# Fitting a nanobody to a strand-rich face of precorrin-2 dehydrogenase

An exposed β-strand poses a mixed chemical problem. Its backbone offers hydrogen bonds that demand precise alignment, while the side chains around it need nonpolar cover in some places and polar partners in others. This site on precorrin-2 dehydrogenase from Anaerovibrio combined strands with a helix and loops, and the binder was a 120-residue nanobody. All structures and binding outcomes here were predictions from a computer model of the interface, not measurements.

Target sequence: MGAAMYPINMRLEGQAAAVVGGGSVAYRKIKHLVAEKATVVVVAPRVLPEIEELMASGRVIWQKSTHEEFRWRYGAFRLVFAATDDFAANAEVCRQARAAGALVNSATEPKDCDFFVPAVIRQGELEMTVATGGSSPAFARLVKADMEKRYHPGVGEFLEWLGTARKELLKTVEGTQRRQKLWRQAMKQEIMDLILQGRMEQAKDEVRKEISGAGAESSDSTGGDQGKI

Starting nanobody: EVQLLESGGGLVQPGGSLRLSCAASGFTFNDLVMSWVRQAPGKGPEWVSAIIVKVDITDYADSVKGRFTISRDNSKNTLYLQMNSLRAEDTAVYYCAKTNYMGSPEYLYRGQGTLVTVSS

Predicted complex (target, then binder):
Amino acid sequence: MGAAMYPINMRLEGQAAAVVGGGSVAYRKIKHLVAEKATVVVVAPRVLPEIEELMASGRVIWQKSTHEEFRWRYGAFRLVFAATDDFAANAEVCRQARAAGALVNSATEPKDCDFFVPAVIRQGELEMTVATGGSSPAFARLVKADMEKRYHPGVGEFLEWLGTARKELLKTVEGTQRRQKLWRQAMKQEIMDLILQGRMEQAKDEVRKEISGAGAESSDSTGGDQGKI
Amino acid sequence: EVQLLESGGGLVQPGGSLRLSCAASGFTFNDLVMSWVRQAPGKGPEWVSAIIVKVDITDYADSVKGRFTISRDNSKNTLYLQMNSLRAEDTAVYYCAKTNYMGSPEYLYRGQGTLVTVSS
């Protein structure tokens, strides 16, 4: 893999992806795609029972055919995963799917890939990714585990709460610049320390103090040296 | 309300052809599978054909492959089944269905069906 990788978040809801293969590698790809609300077409003559179970999601369609029998339609798929254990099959799938306008990923040949899927840490709406440029998948897993421990599930809860607090501030404080100032002042390192220590209610109280006090002070002051959100 | 209305059934001689239609209302064809399922007298339902609507990819039961063709007209929100080289064993009530599964008679919604009788 080259060093010239451009990290993006891709919206897959409402889009179609294909996974060629019915084994454990395919299962993992399908599972992740379903979690992103893609429509997934699985192309394989046979699939694991776990893949059949994913059909209950309402997003997985099994096309019972070999890759040789399957007819790629131009523009049908945003992403295609060649996820068999057969190097020649995967190479042919990548060639055909790319010619049909899809971005392709091969389970067996990195040079055939248009994109890679990094390790992902997700805590609610907080999303972090780890990519090592192919240097060490084991190290990527180590970093992921460390980040999952440090950024525990309570961080996602706090972020969700921040969203509600932001909506309330929009109702009570006028002016985008004033709100931005309040938020910058409220989002101090102290808040981060509290969050990482699991002290969510204390972190919320500190944010409330900064945005409520600044709101009241802004009402009383024309100088505007108070906090903002 | 979701509604599926099949039509085009009738009596036909062996070797003949029929075209079934399914008018859909209450939804548009989009992310899922539209299918044809048939049920012969005294038998369980049998999957016949389906189309993955978003990607326009079709499949058929082995018993009808090469003889039947599924298609659709999005502007009319209508699904079709062209049935050629009909045989006595094709006699059944044919149902149009909305589903998320290829190769299964399971459905989210199904019409009342249209009868096809193949008899000399």

Residues are numbered sequentially along each chain, not by an antibody scheme.

The starting nanobody used all three binding loops. Val33 in CDR1 rested against target Ile61. In CDR2, Ile52, Val55 and Ile57 made nonpolar contacts, while Lys54, Asp56 and Asp59 supplied polar ones. In CDR3, Tyr101 and Met102 met target Met55 and Trp62, respectively. Each mutant was built from and compared with the baseline, the best design up to that point, and every mutation was in the binder.

## Asp59His

With Asp59His, the binder was predicted to hold the target less firmly. The aspartate had formed a hydrogen bond with target Gln63. Histidine is bulkier and usually neutral, so it may have been unable to reproduce that bond, although the mutant could not be placed reliably on the target. Asp59 stayed.

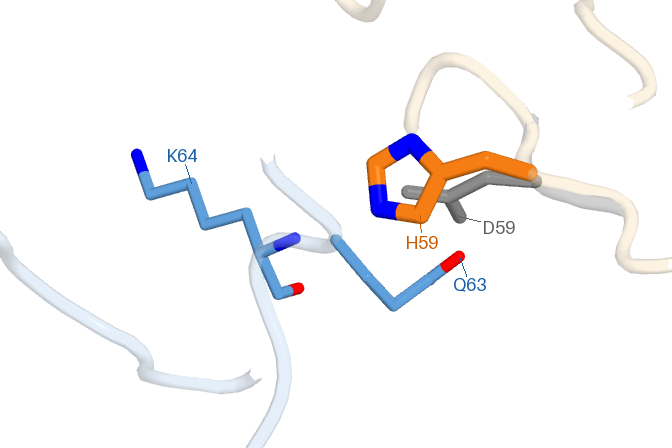
Asp59His is laid onto the earlier pose near target Gln63 and Lys64, with the old side chain gray, the new one orange and target residues blue. The close-ups each come from a single predicted structure, whose polar contacts are dashed; the text counts only contacts that most of the models share.

## Asp59Ala

The prediction for Asp59Ala placed it below the baseline. Alanine has no side-chain group that could bond to target Gln63, and again the binding arrangement was uncertain. Since a small replacement and a large one both fared worse, losing the carboxylate was a likelier explanation than crowding alone.

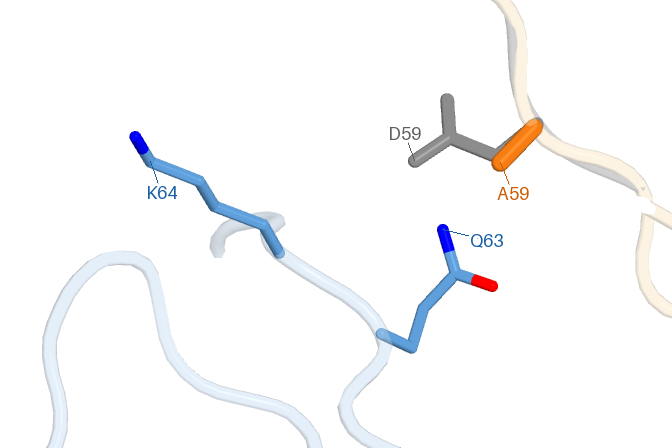
Asp59Ala is overlaid on the earlier pose beside target Gln63 and Lys64.

## Val55Pro

Carrying Val55Pro, the modelled complex appeared less stable than the baseline. Valine had nestled against target Ala76 and Phe77, whereas the proline's position was unclear. Proline restricts the backbone and removes its amide hydrogen, which could have distorted CDR2. The mutation was dropped.

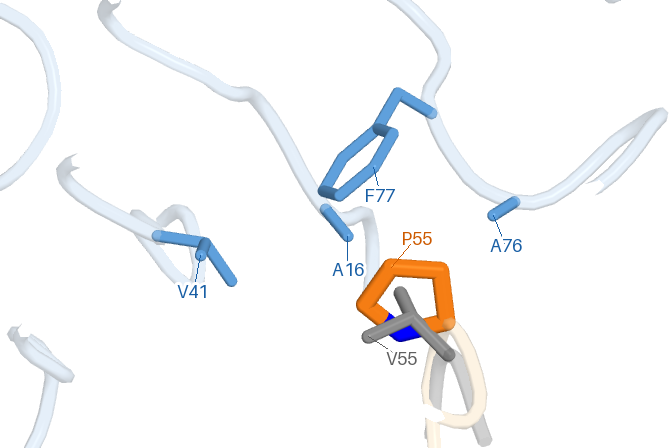
Val55Pro is superimposed on the earlier pose among target Ala16, Val41, Ala76 and Phe77.

## Val55Lys

With Val55Lys, the binder was expected to grip the target less firmly. No dependable structure emerged, but the valine's partners suggested a reason. Target Ala76 and Phe77 are nonpolar and would do little to repay the cost of stripping water from a charged amine. The starting design remained the baseline.

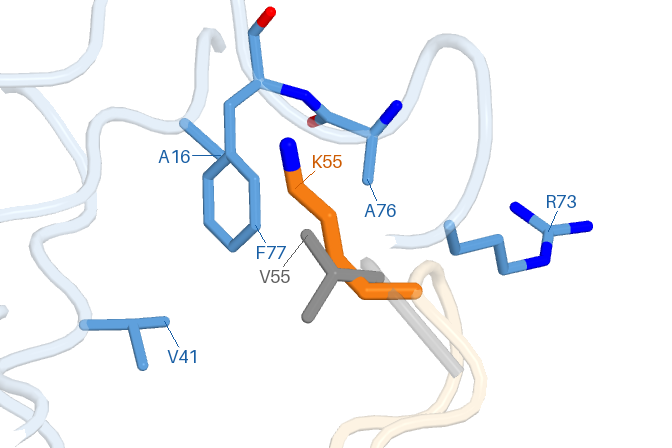
Val55Lys is laid onto the earlier pose near target Arg73, Ala76 and Phe77.

## Val55Ile, Tyr101Ser and Gly103Asn

Computed against the target, the mutant with Val55Ile, Tyr101Ser and Gly103Asn ranked above the baseline. Binder Ile55 leaned on target Ala16 instead of Ala76 and Phe77. Ser101 gave up the tyrosine's contact with target Met55 and only grazed target Trp62. Asn103 hydrogen-bonded to the backbone of target Lys64, where glycine had made no lasting contact.

Unchanged residues shifted too. Binder Leu32, Ile57 and Asn100 gained contacts with target Gly58, Ala76 and Met55, respectively. Binder Ile52 left target Val41, and binder Asp56 lost its packing and salt bridge with target Arg73. The new hydrogen bond was a plausible benefit, but no single mutation could be credited. All three entered the baseline.

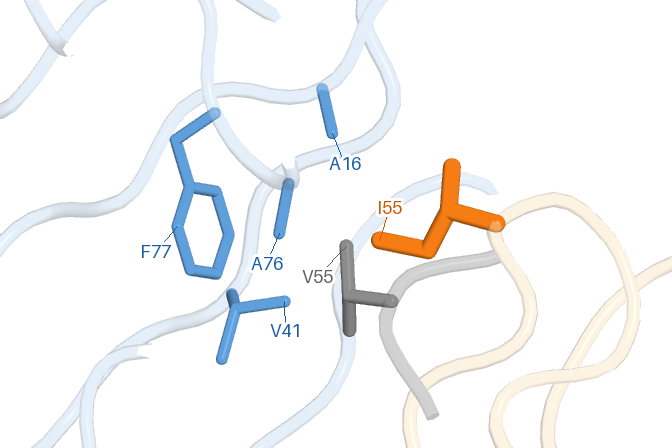
Val55Ile is shown with target Ala16, Val41, Ala76 and Phe77.

## Asp59Tyr, Ser101Met and Glu106Trp

Carrying Asp59Tyr, Ser101Met and Glu106Trp, the predicted complex appeared far less stable than the baseline. Binder Asp59 and Ser101 had only brushed target Gln63 and Trp62, but binder Glu106 had formed a salt bridge with target Lys64. Removing that charge pair while adding bulk at three positions could have disrupted the fit. Without a trustworthy structure the cause stayed open, and none of the mutations was kept.

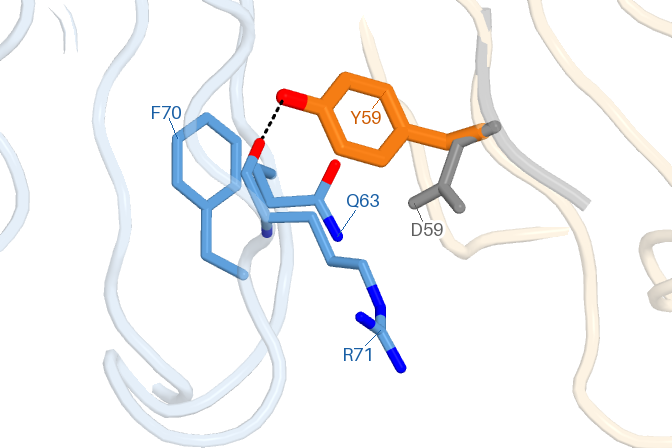
Asp59Tyr is shown near target Gln63, Phe70 and Arg71.

## Val33Leu

With Val33Leu alone, the binder was predicted to hold the target far less firmly. Valine had sat against target Ile61, and the mutant had no clear binding arrangement. Leucine is also nonpolar, but it is longer and branches farther from the backbone. The large penalty suggested a snug contact where shape mattered, and Val33 was retained.

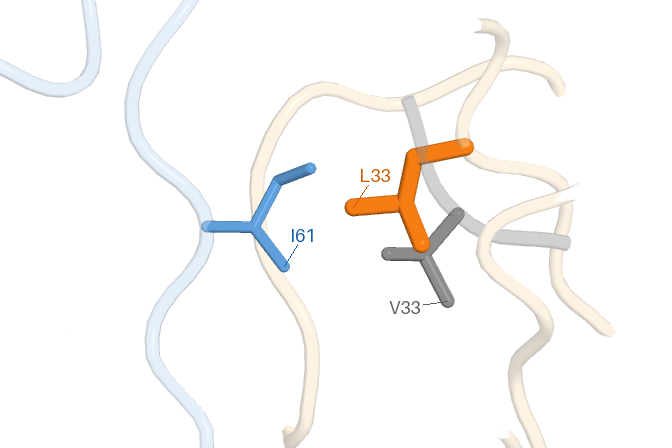
Val33Leu is shown beside target Ile61.

## Leu32Gly, Ile52Thr and Asn100Arg

Modelling put Leu32Gly, Ile52Thr and Asn100Arg together far below the baseline. Binder Leu32 and Ile52 had covered target Gly58 and Ile61. Binder Asn100 had touched target Met55 and made a backbone-to-backbone hydrogen bond with target Trp62. Glycine and threonine offer less nonpolar surface, and arginine adds length and charge, so any of them might have contributed. The new contacts could not be established, and the set was discarded.

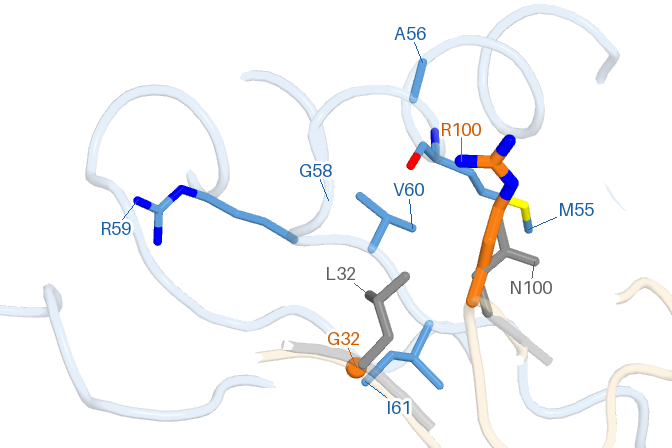
Asn100Arg and Leu32Gly are overlaid on the earlier pose near target Met55, Gly58 and Ile61.

## Asp31His and Met102Ser

Bearing Asp31His and Met102Ser, the computed complex looked much less stable than the baseline. Binder Asp31 had only skimmed target Gly58, whereas binder Met102 had paired its backbone with target Trp62 and lain against target Gln63. Serine could in principle keep the backbone bond, but would offer little packing to support it. That made Met102Ser the likelier cause, though it was not tested alone and the mutant's placement was uncertain. Neither mutation was kept.

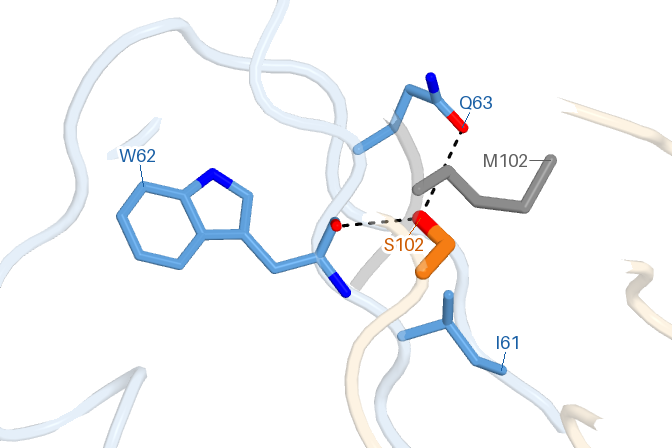
Met102Ser is shown alongside target Ile61, Trp62 and Gln63.

## Val33Leu and Ile52Tyr

With Val33Leu and Ile52Tyr, the binder's predicted hold was far weaker. Both original residues had pressed on target Ile61, so enlarging them may have crowded it, although no reliable structure showed this. Val33Leu had already been very costly alone, so the result showed only that tyrosine did not rescue it. The baseline was unchanged.

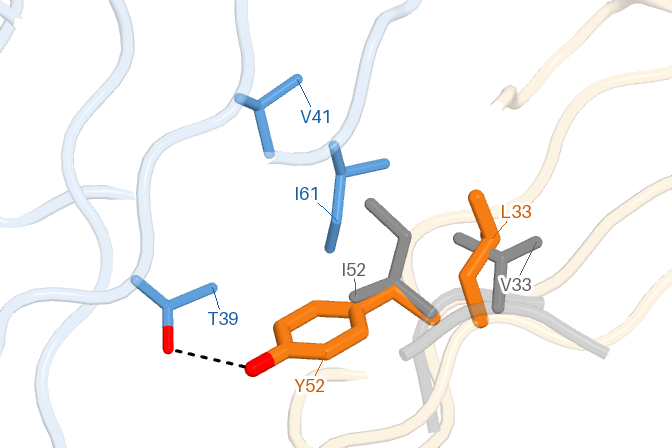
Ile52Tyr and Val33Leu are shown with target Thr39, Val41 and Ile61.

## Ser101Tyr

The calculation for Ser101Tyr placed it far above the baseline. Where serine had scarcely reached target Trp62, tyrosine lay against target Met55, Trp62 and Lys64, spanning helix and strand. Binder Asp56 recovered its packing and salt bridge with target Arg73 and added a backbone hydrogen bond to it, while binder Glu106 lost its salt bridge with target Lys64.

This single mutation restored the starting residue, and probably helped by covering surface that serine could not. It also implied that the earlier triple mutant had improved despite Tyr101Ser. Tyr101 joined Ile55 and Asn103 in the baseline.

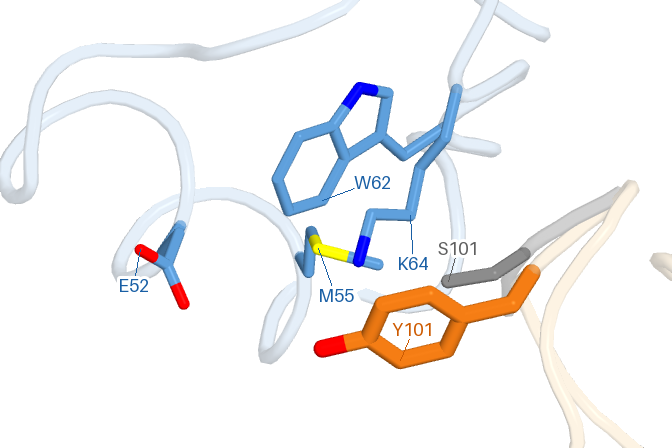
Ser101Tyr is shown among target Glu52, Met55, Trp62 and Lys64.

## Ile55Leu and Tyr101Arg

Carrying Ile55Leu and Tyr101Arg, the modelled complex appeared more stable than the baseline. Binder Ile55 had by then been touching target Ala16, Ala76 and Phe77. Leucine kept those contacts and added a hydrogen bond from its backbone to target Arg73.

Binder Arg101 no longer lay against target Lys64, but still covered target Met55 and Trp62 and formed a salt bridge with target Glu52. Arginine's long stem can provide packing while its charged tip reaches an acid. Either mutation could have produced the gain, and both were carried forward.

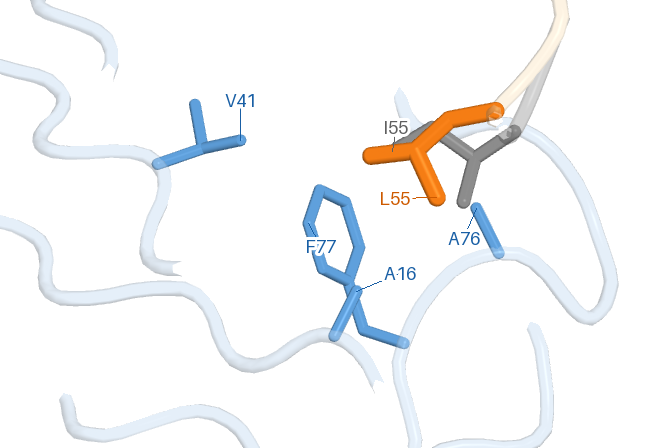
Ile55Leu is shown with target Ala16, Val41, Ala76 and Phe77.

## Lys54His, Asp59Tyr and Arg101Tyr

With Lys54His, Asp59Tyr and Arg101Tyr, the binder was expected to hold the target much less firmly. Binder Lys54 had hydrogen-bonded to the backbone of target Gly14, Asp59 had bonded to target Gln63, and Arg101 had paired with target Glu52. What replaced these contacts was unresolved. Tyrosine had served well at position 101 before, so the CDR2 mutations probably accounted for much of the loss. The baseline stood.

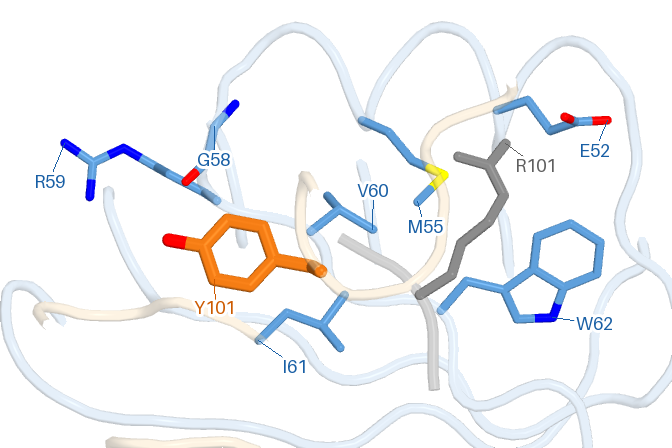
Arg101Tyr is laid onto the earlier pose near target Glu52, Met55 and Trp62.

## Leu55Ile, Arg101Ser and Asn103Gly

The prediction for Leu55Ile, Arg101Ser and Asn103Gly put this mutant far below the baseline. Binder Ile55 kept all of leucine's contacts, including the backbone bond to target Arg73. Ser101, however, lost the salt bridge with target Glu52 and only brushed target Met55, Trp62 and Lys64. Gly103 lost the hydrogen bond and packing with target Lys64, which binder Ser104 now touched. The contacts pointed to CDR3 as the likely source of the loss, and the mutations were not kept.

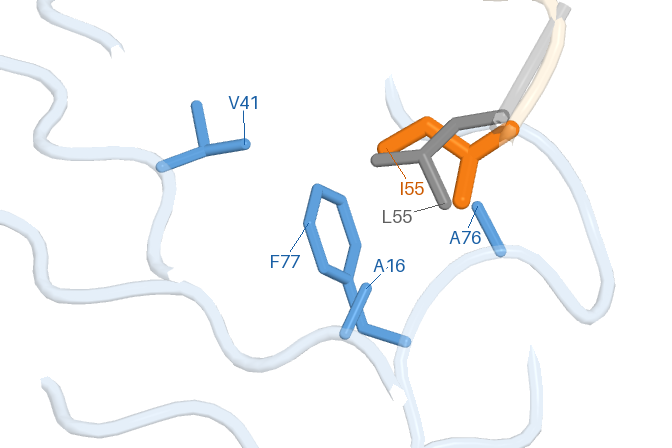
Leu55Ile is shown near target Ala16, Val41, Ala76 and Phe77.

## Val55Leu, Tyr101Arg and Gly103Asn together

The best design differed from the start by these three mutations. It ranked far above the start in predicted binding, and its interface was modelled with confidence.

Final nanobody: EVQLLESGGGLVQPGGSLRLSCAASGFTFNDLVMSWVRQAPGKGPEWVSAIIVKLDITDYADSVKGRFTISRDNSKNTLYLQMNSLRAEDTAVYYCAKTNRMNSPEYLYRGQGTLVTVSS

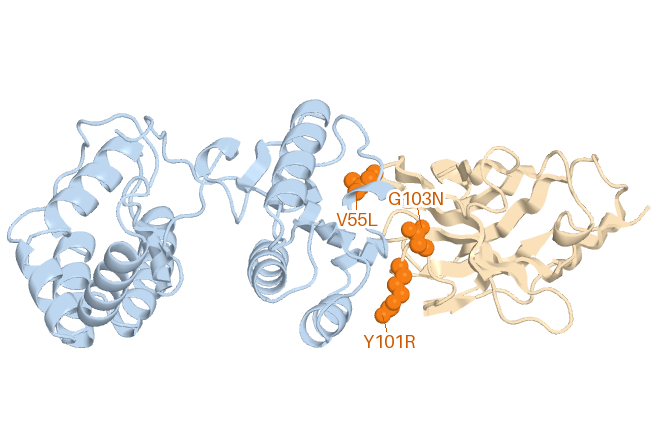
The whole final complex is shown with the target pale blue, the binder pale orange and the side chains that differ from the start as orange spheres.

## What this target wanted from a binder

The predictions favored a CDR3 that followed the target strand, with the backbones of Asn100 and Met102 bonded to target Trp62, and Asn103 bonded to the backbone of target Lys64. Binder position 101 needed a side chain large enough to cover target Met55 and Trp62. Tyrosine clearly outperformed serine, and the best design used arginine, which also reached target Glu52.

In CDR1 and CDR2, they favored compact Val33 against target Ile61, with Ile52 alongside, and a branched nonpolar residue at position 55 joining Ile57 around target Phe77. Around these nonpolar contacts, binder Lys54, Asp56 and Asp59 made polar links to target Gly14, Arg73 and Gln63, respectively.

The clearest things to avoid in the binder were leucine at 33, proline or lysine at 55, histidine or alanine at 59, and serine at 101. The other unfavorable mutations appeared only in combinations, so their individual costs remained unknown.